The target was a RidA family protein.

Target sequence: MEMIAHNPANGIYAASPDYIHALEVRQSSRLLFVSGTMGLDQQGMAAADLEGQLELIWFNLRAILTSADMTVDNIVRLTSYLSDGVFMEANQNARVRALGGRAVPTTAIIVETLRDDWLVEIEIIAAG

Starting binder sequence: SKSFFAGFSPEERERERKKFPRRREKYQRRGRRLLERYREAVEDYREEGTEETRKQAERVFKAIKANLKYFRLFLKEYAELQ

Predicted starting complex, target first:
Amino acid sequence: MEMIAHNPANGIYAASPDYIHALEVRQSSRLLFVSGTMGLDQQGMAAADLEGQLELIWFNLRAILTSADMTVDNIVRLTSYLSDGVFMEANQNARVRALGGRAVPTTAIIVETLRDDWLVEIEIIAAG
Amino acid sequence: SKSFFAGFSPEERERERKKFPRRREKYQRRGRRLLERYREAVEDYREEGTEETRKQAERVFKAIKANLKYFRLFLKEYAELQ
């Protein structure tokens, strides 16, 4: 499997350092489509604050990846659903830390989440 | 951490100002729901006195404090639009 970044320097606005415009995946044998994942504990209760929810999100995403014999290095696409714009910086910092600085195609958008206790939700696609 | 709106046109700034009532209402609604849940959690702990009911009351109290923190950040963001 090969991953090739396409981050054109001209003809498009510049990507921020924490993401890239596109990632081409060649000769993948597996694709893993992961549902939007919330910062919930094993009882389905949201953590009390944003930091706690982000920690649980990445814990839960890693558990899903491990169940498929994958790691965060297999992530090829990520979407963050934020319930308010004040959460953007913390969400970005948690993502950069979780990916070890690796940049992937990323969307972050403000939405009304299904429950107001869900401050952030993250959806990924992985390949192997 | 710097002014997010520094590069916005007057029209873009006005569009963001128009979102303020809806965003403020979300924080206020969440705050009211959390206060109701806290009242219930404290009553449950008073009636049952278990570790589970104590932990639930503490969790809700922490969520109230977090919501107030985010509301203050939201108000600061709005002040930058003025």

All structures and effects on binding described here were predicted computationally, not measured.

## Variant 1: R23H

The R23H mutation was predicted to reduce binding relative to the starting design, which served as the first parent sequence. Arg23, in the binder's first helix, had formed a salt bridge with Asp84 in a target loop. With histidine there, the binder could not be placed with confidence. Histidine is shorter than arginine and mostly uncharged at neutral pH, so it probably could not sustain the ion pair.

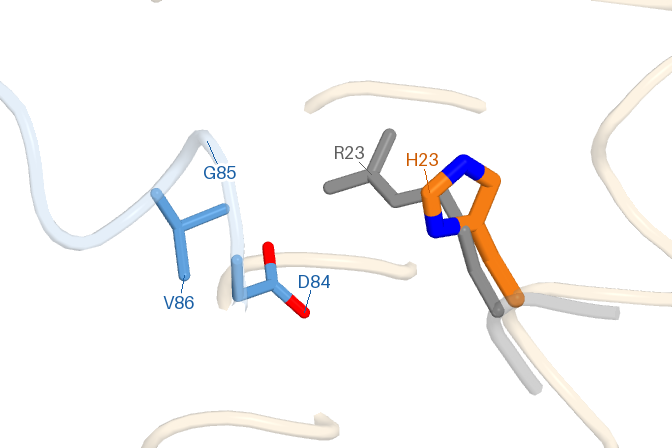
The R23H site, with the old side chain in gray, the new one in orange, and target residues Asp84, Gly85 and Val86 in blue. In every panel, a dashed line is a polar contact in that particular model; some don't hold up in repeat predictions, and the text doesn't count them.

## Variant 2: R30T

The R30T variant's predicted affinity for the target decreased. From the first helix, Arg30 had lain against target Asp116, hydrogen bonded to its backbone and paired with the neighbouring Asp117. Threonine only grazed Asp116, suggesting that a short, neutral side chain could neither reach this acidic loop properly nor complement its charge.

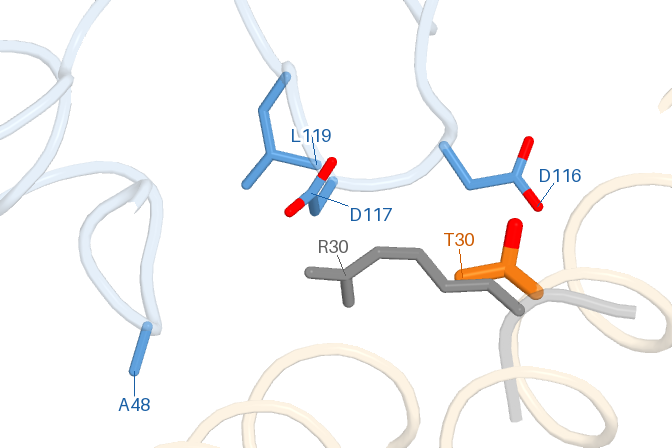
R30T with target residues Ala48, Asp116, Asp117 and Leu119.

## Variant 3: Y70W

The computed effect of Y70W on affinity was strongly detrimental. Tyr70, in the binder's second helix, had packed against target Leu50 and Phe87 while hydrogen bonding to the Leu50 backbone. No reliable binding geometry emerged with tryptophan. Although also aromatic, it is bulkier and lacks the hydroxyl, and either difference may have spoiled the fit.

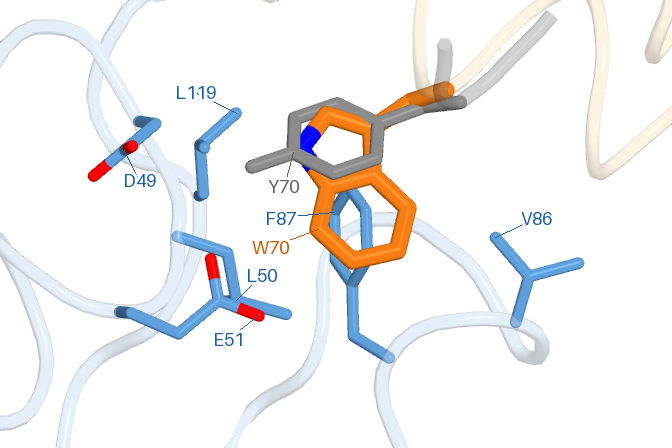
Y70W among target residues including Leu50, Val86 and Phe87.

## Variant 4: R33N

In the binder's first helix, R33N left predicted binding about as it was. The salt bridge from Arg33 to target Asp116 gave way to a hydrogen bond with the same residue, and binder Lys26 gained packing against target Ser83. A neutral polar contact thus appeared sufficient here, but the mutation was not carried forward.

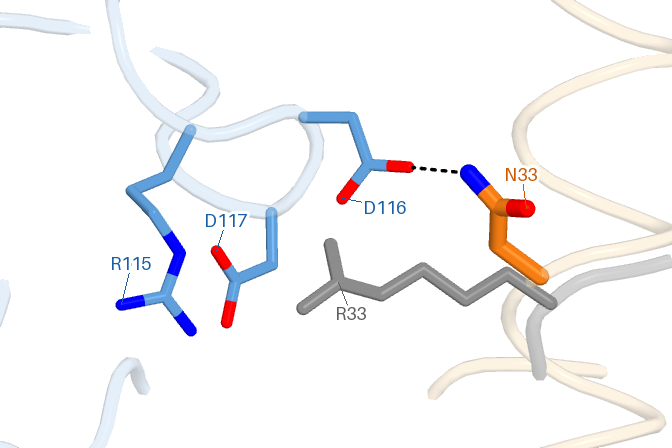
R33N beside target residues Arg115, Asp116 and Asp117.

## Variant 5: K62I+A66I

Relative to the parent sequence, K62I+A66I was predicted to reduce binding greatly. Lys62 and Ala66 of the second helix had rested against target Ala48 and Asp49, respectively, whereas the variant's placement was uncertain. A branched isoleucine may have been too large for the space that Ala66 occupied, although the two mutations were not tested separately.

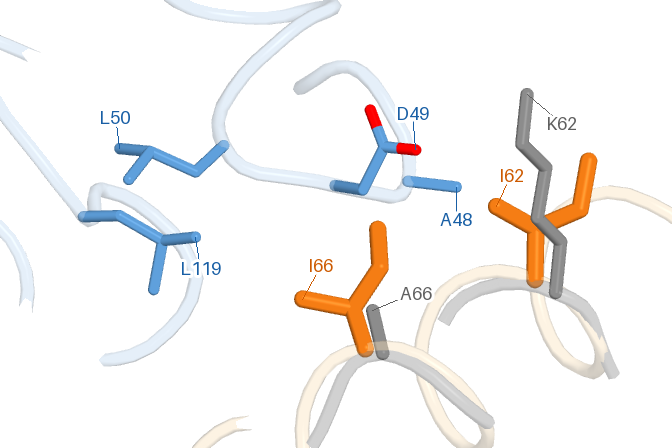
K62I+A66I laid onto the earlier design's pose, with target residues Ala48, Asp49, Leu50 and Leu119.

## Variant 6: A63M+Y78Q

The modelled affinity of the A63M+Y78Q variant increased, and it became the parent sequence. Both mutations lay in the second helix. Met63 kept alanine's contact with target Ala48 and also reached Asp117, spanning two target loops. Binder Arg59 gained a hydrogen bond to the backbone of target Ala46, while binder Lys62 lost its packing against Ala48. Neither tyrosine nor glutamine at position 78 made a lasting target contact. The long, flexible methionine was therefore the likelier contributor, though its effect was not isolated.

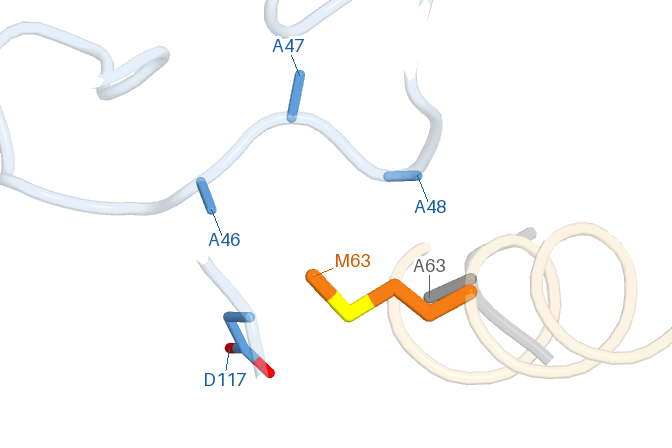
A63M with target residues Ala46, Ala47, Ala48 and Asp117.

## Variant 7: M63I+Y70L

The expected effect of M63I+Y70L on affinity was severely detrimental. In the parent sequence, Met63 had contacted target Ala48 and Asp117, and Tyr70 had engaged target Leu50 and Phe87. The variant yielded no dependable complex. Isoleucine lacks methionine's reach, and leucine lacks tyrosine's ring and hydroxyl, so this comparison alone could not apportion the loss.

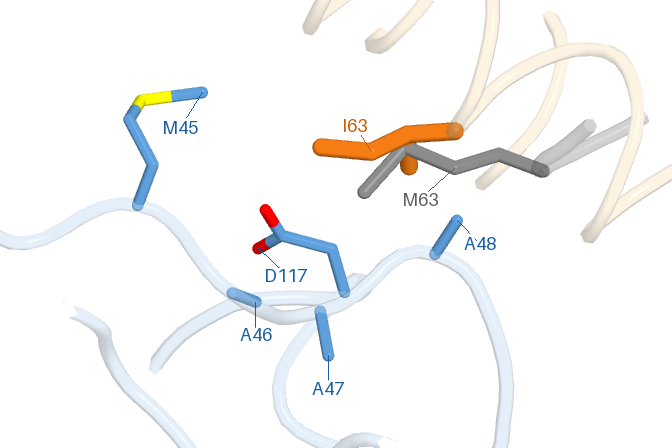
M63I near target residues Met45 to Ala48 and Asp117.

## Variant 8: S1K+K62L

At the binder's N-terminus and second helix, S1K+K62L left modelled binding essentially unchanged. Ser1 had no stable partner, whereas Lys1 packed against target Glu89 and formed a salt bridge with it. Leu62, like the lysine before it, only brushed target Ala48. An ion pair on a presumably mobile, solvated terminus may have been worth little, and neither mutation was retained.

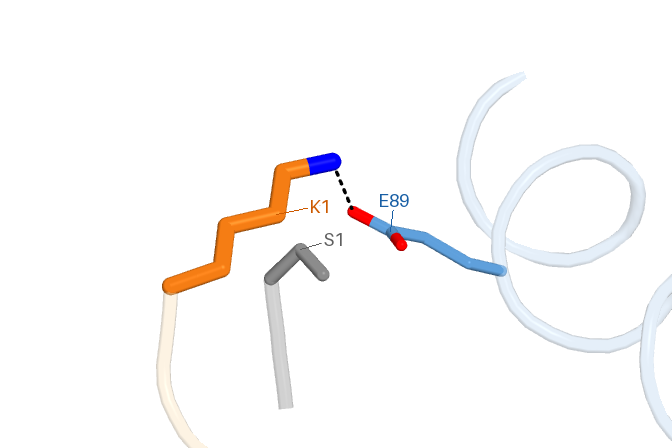
S1K and target Glu89, with the old binder laid onto the new pose.

## Variant 9: R33P+K62T

The R33P+K62T variant was predicted to bind far more weakly than the parent sequence. Pro33 lost the packing and salt bridge that arginine had made with target Asp116, and the bridge from binder Arg37 to target Asp117 also disappeared. Thr62 made fuller contact with target Ala48 than lysine had. Proline cannot donate a backbone hydrogen bond and plausibly distorted the first helix, although a contribution from K62T could not be excluded.

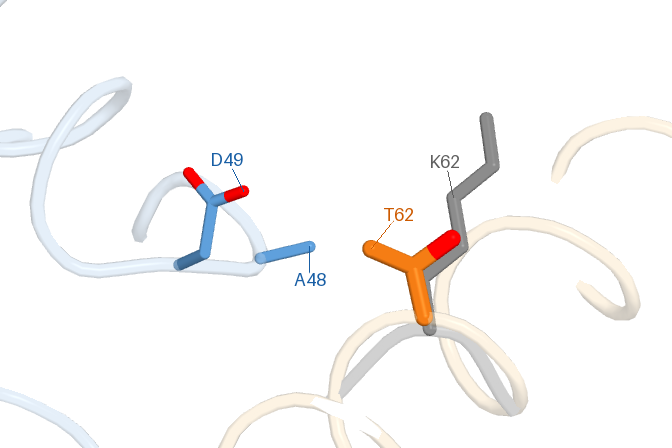
K62T beside target residues Ala48 and Asp49.

## Variant 10: K26R+K62E

The K26R+K62E variant's computed affinity was maintained, and the parent sequence stayed in place. Lys26 in the first helix had hydrogen bonded to the backbone of target Ser83; arginine made only glancing contact with target Ser83, Asp84 and Ile110. Binder position 62 remained at the fringe of target Ala48 despite its reversed charge. Unless the mutations offset each other, neither lysine seemed essential.

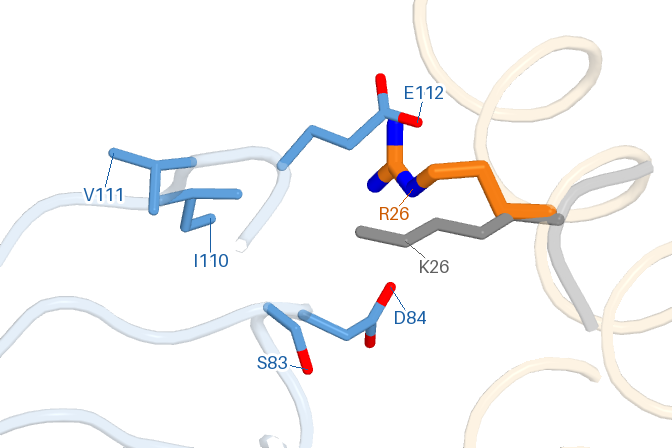
K26R with target residues including Ser83, Asp84 and Ile110.

## Variant 11: E77F

The predicted effect of E77F on affinity was detrimental. Glu77, late in the second helix, had scarcely reached target Val86, whereas phenylalanine packed against it. Such a hydrophobic pairing would ordinarily be favorable, so the contacts did not explain the loss.

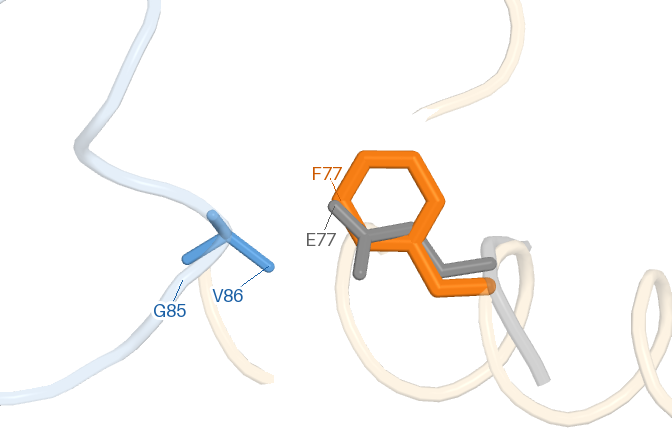
E77F next to target residues Gly85 and Val86.

## Variant 12: F4G+R30K

In the binder's N-terminal loop and first helix, F4G+R30K left predicted binding much the same and was not adopted. Glycine gave up the packing of Phe4 against target Met88, while Lys30 preserved the hydrogen bond to the backbone of target Asp116. Set beside R30T, this suggested that position 30 needed a long, positive side chain, though not necessarily arginine.

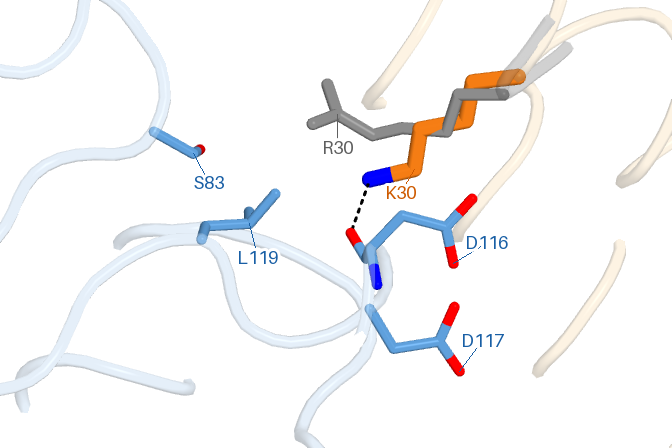
R30K with target residues Ser83, Asp116, Asp117 and Leu119.

## Variant 13: Y70L

On its own, Y70L was predicted to reduce binding sharply. Without the tyrosine that had engaged target Leu50 and Phe87, the binder had no well-defined position. Leucine is hydrophobic but cannot reproduce the flat ring or the hydrogen bond to the Leu50 backbone, which probably explained the result. This mutation was thus sufficient to account for the loss in M63I+Y70L, leaving the effect of M63I unknown.

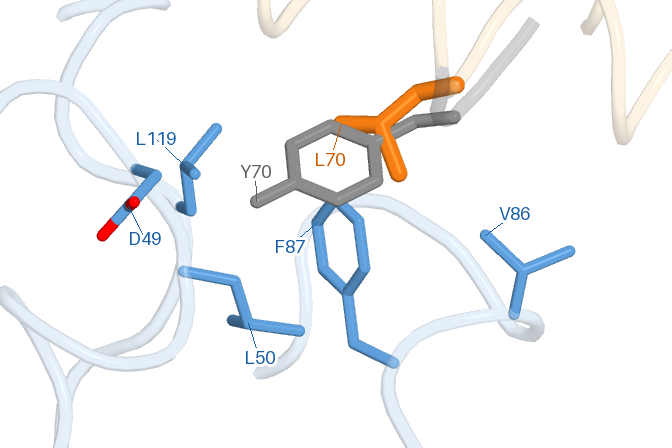
Y70L among target residues including Asp49, Leu50 and Phe87.

## Variant 14: R37A

The R37A variant's expected affinity was maintained, and the parent sequence was kept. Alanine removed the salt bridge between this first-helix position and target Asp117, but binder Arg33, one turn away, formed a new bridge to the same aspartate. The neighbouring arginines appeared partly redundant.

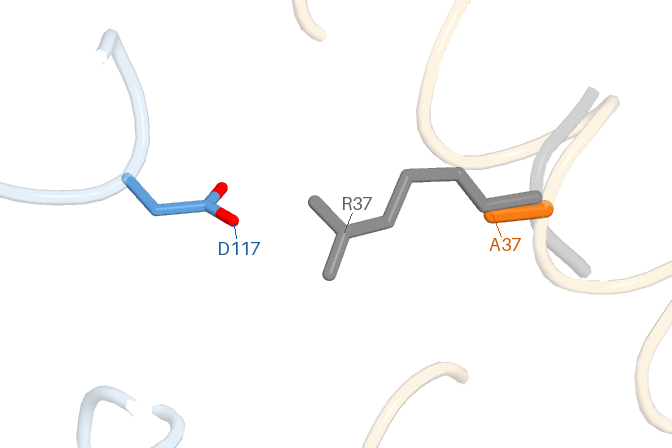
R37A and target residue Asp117.

## Variant 15: K62T+Y70T

The modelled effect of K62T+Y70T on affinity was highly detrimental, and no trustworthy binding mode was found. Binder Lys62 had been only marginally in contact with target Ala48, whereas Tyr70 had supplied packing and a hydrogen bond. Threonine has a hydroxyl but was probably too short to reach the backbone of target Leu50 or to cover Phe87. The earlier single mutations pointed to position 70 as the likelier cause, without proving it for this pair.

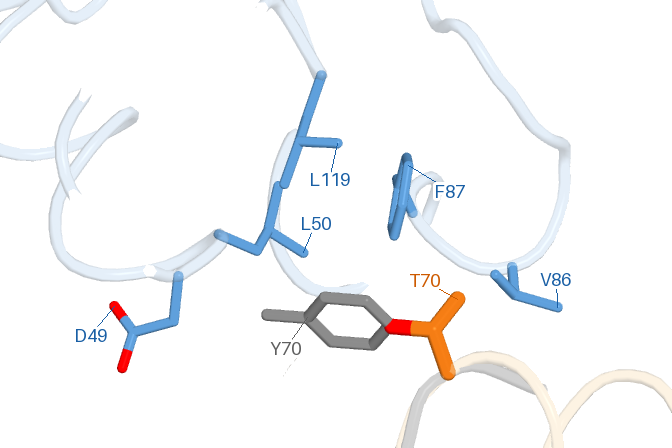
Y70T with target residues including Leu50, Phe87 and Leu119.

## Variant 16: F4R

In the binder's N-terminal loop, F4R strengthened predicted binding and joined A63M+Y78Q in the parent sequence. Phe4 had packed against target Met88 alone, while Arg4 lay against both Gly85 and Met88. Binder Glu77 also settled against target Val86. Since the arginine formed no salt bridge, the gain may have come from its long side chain covering more of this target helix.

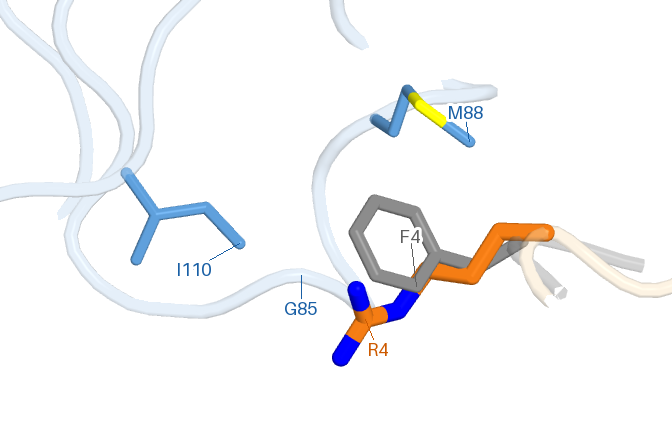
F4R with target residues Gly85, Met88 and Ile110.

## Variant 17: F74A

Relative to the updated parent sequence, F74A was predicted to improve binding, and it was carried forward. Phenylalanine and alanine at this second-helix position both only skimmed target Val86. The sole new contact brought binder Glu77 close to target Asp84, an ordinarily unfavorable meeting of like charges. Removing the bulky ring may have eased the fit, but the contacts did not account for the gain.

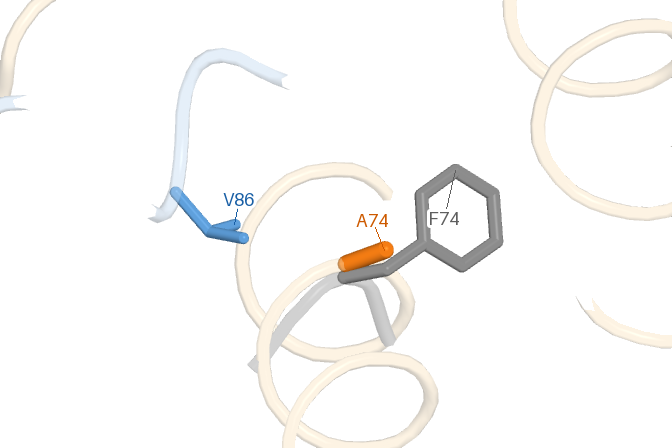
F74A beside target residue Val86.

## Variant 18: R59I

The R59I variant's predicted affinity held roughly steady, and the mutation was not retained. Arg59 in the second helix had packed against target Met45 and hydrogen bonded to the Ala46 backbone. Isoleucine made only a faint contact with target Ala48, and binder Arg30 lost its packing against target Asp117. These interactions apparently contributed little on balance.

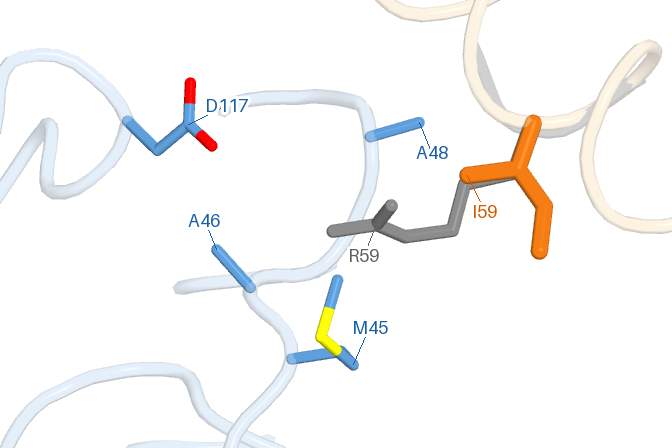
R59I with target residues Met45, Ala46, Ala48 and Asp117.

## Variant 19: Y27N

The computed effect of Y27N on affinity was detrimental. Tyr27 in the first helix had both packed against and hydrogen bonded to target Asp84. Asparagine made no persistent target contact, and binder Arg30 again lost its packing against target Asp117. Although capable of hydrogen bonding, asparagine was probably too short to replace the tyrosine.

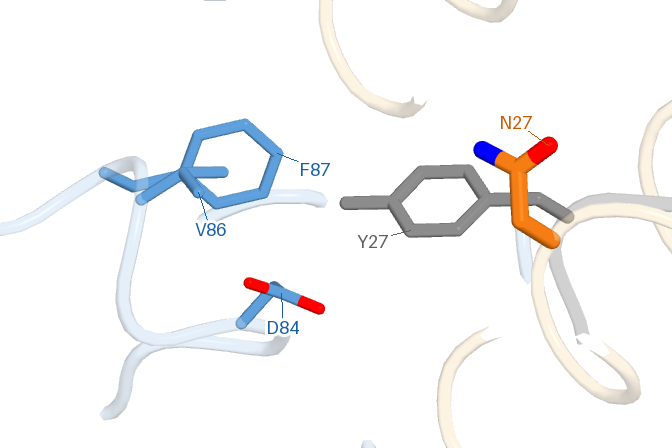
Y27N with target residues Asp84, Val86 and Phe87.

## The final design and the target's preferences

The best design was variant 17, which carried F4R+A63M+F74A+Y78Q. It was predicted to bind far better than the starting design, and its interface was modelled with confidence.

Final binder sequence: SKSRFAGFSPEERERERKKFPRRREKYQRRGRRLLERYREAVEDYREEGTEETRKQAERVFKMIKANLKYFRLALKEQAELQ

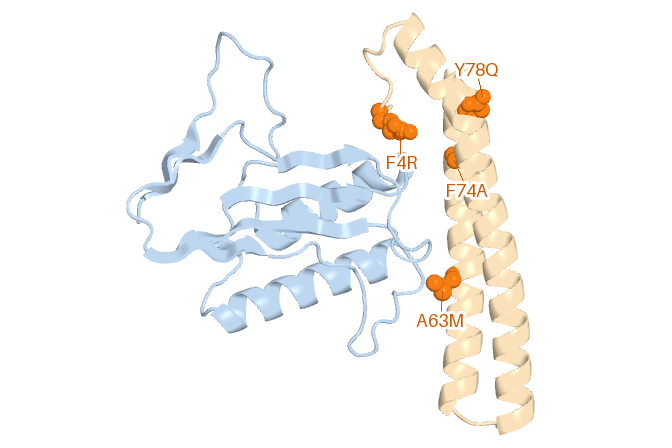
The final complex, with the target in pale blue, the binder in pale orange and the side chains that differ from the start as orange spheres.

Above all, the predictions favored tyrosine at binder position 70, where it combined packing against target Leu50 and Phe87 with a backbone hydrogen bond. Along the first helix they favored side chains able to reach the target's acidic loops: arginine at 23 and tyrosine at 27 for Asp84, and arginine or lysine at 30 for the loop bearing Asp116 and Asp117. They also preferred arginine at binder position 4, alanine at 74 and probably methionine at 63, though the last was introduced only together with Y78Q.

Binder positions 1, 26, 33, 37, 59 and 62 each accepted at least one replacement, alone or in a pair, with little predicted change. The predictions argued against replacing Tyr70, shortening the side chains at 23, 27 or 30, and placing phenylalanine at 77. On the weaker evidence of paired mutations, they also disfavored proline within the first helix and added bulk at position 66, where alanine lay against target Asp49.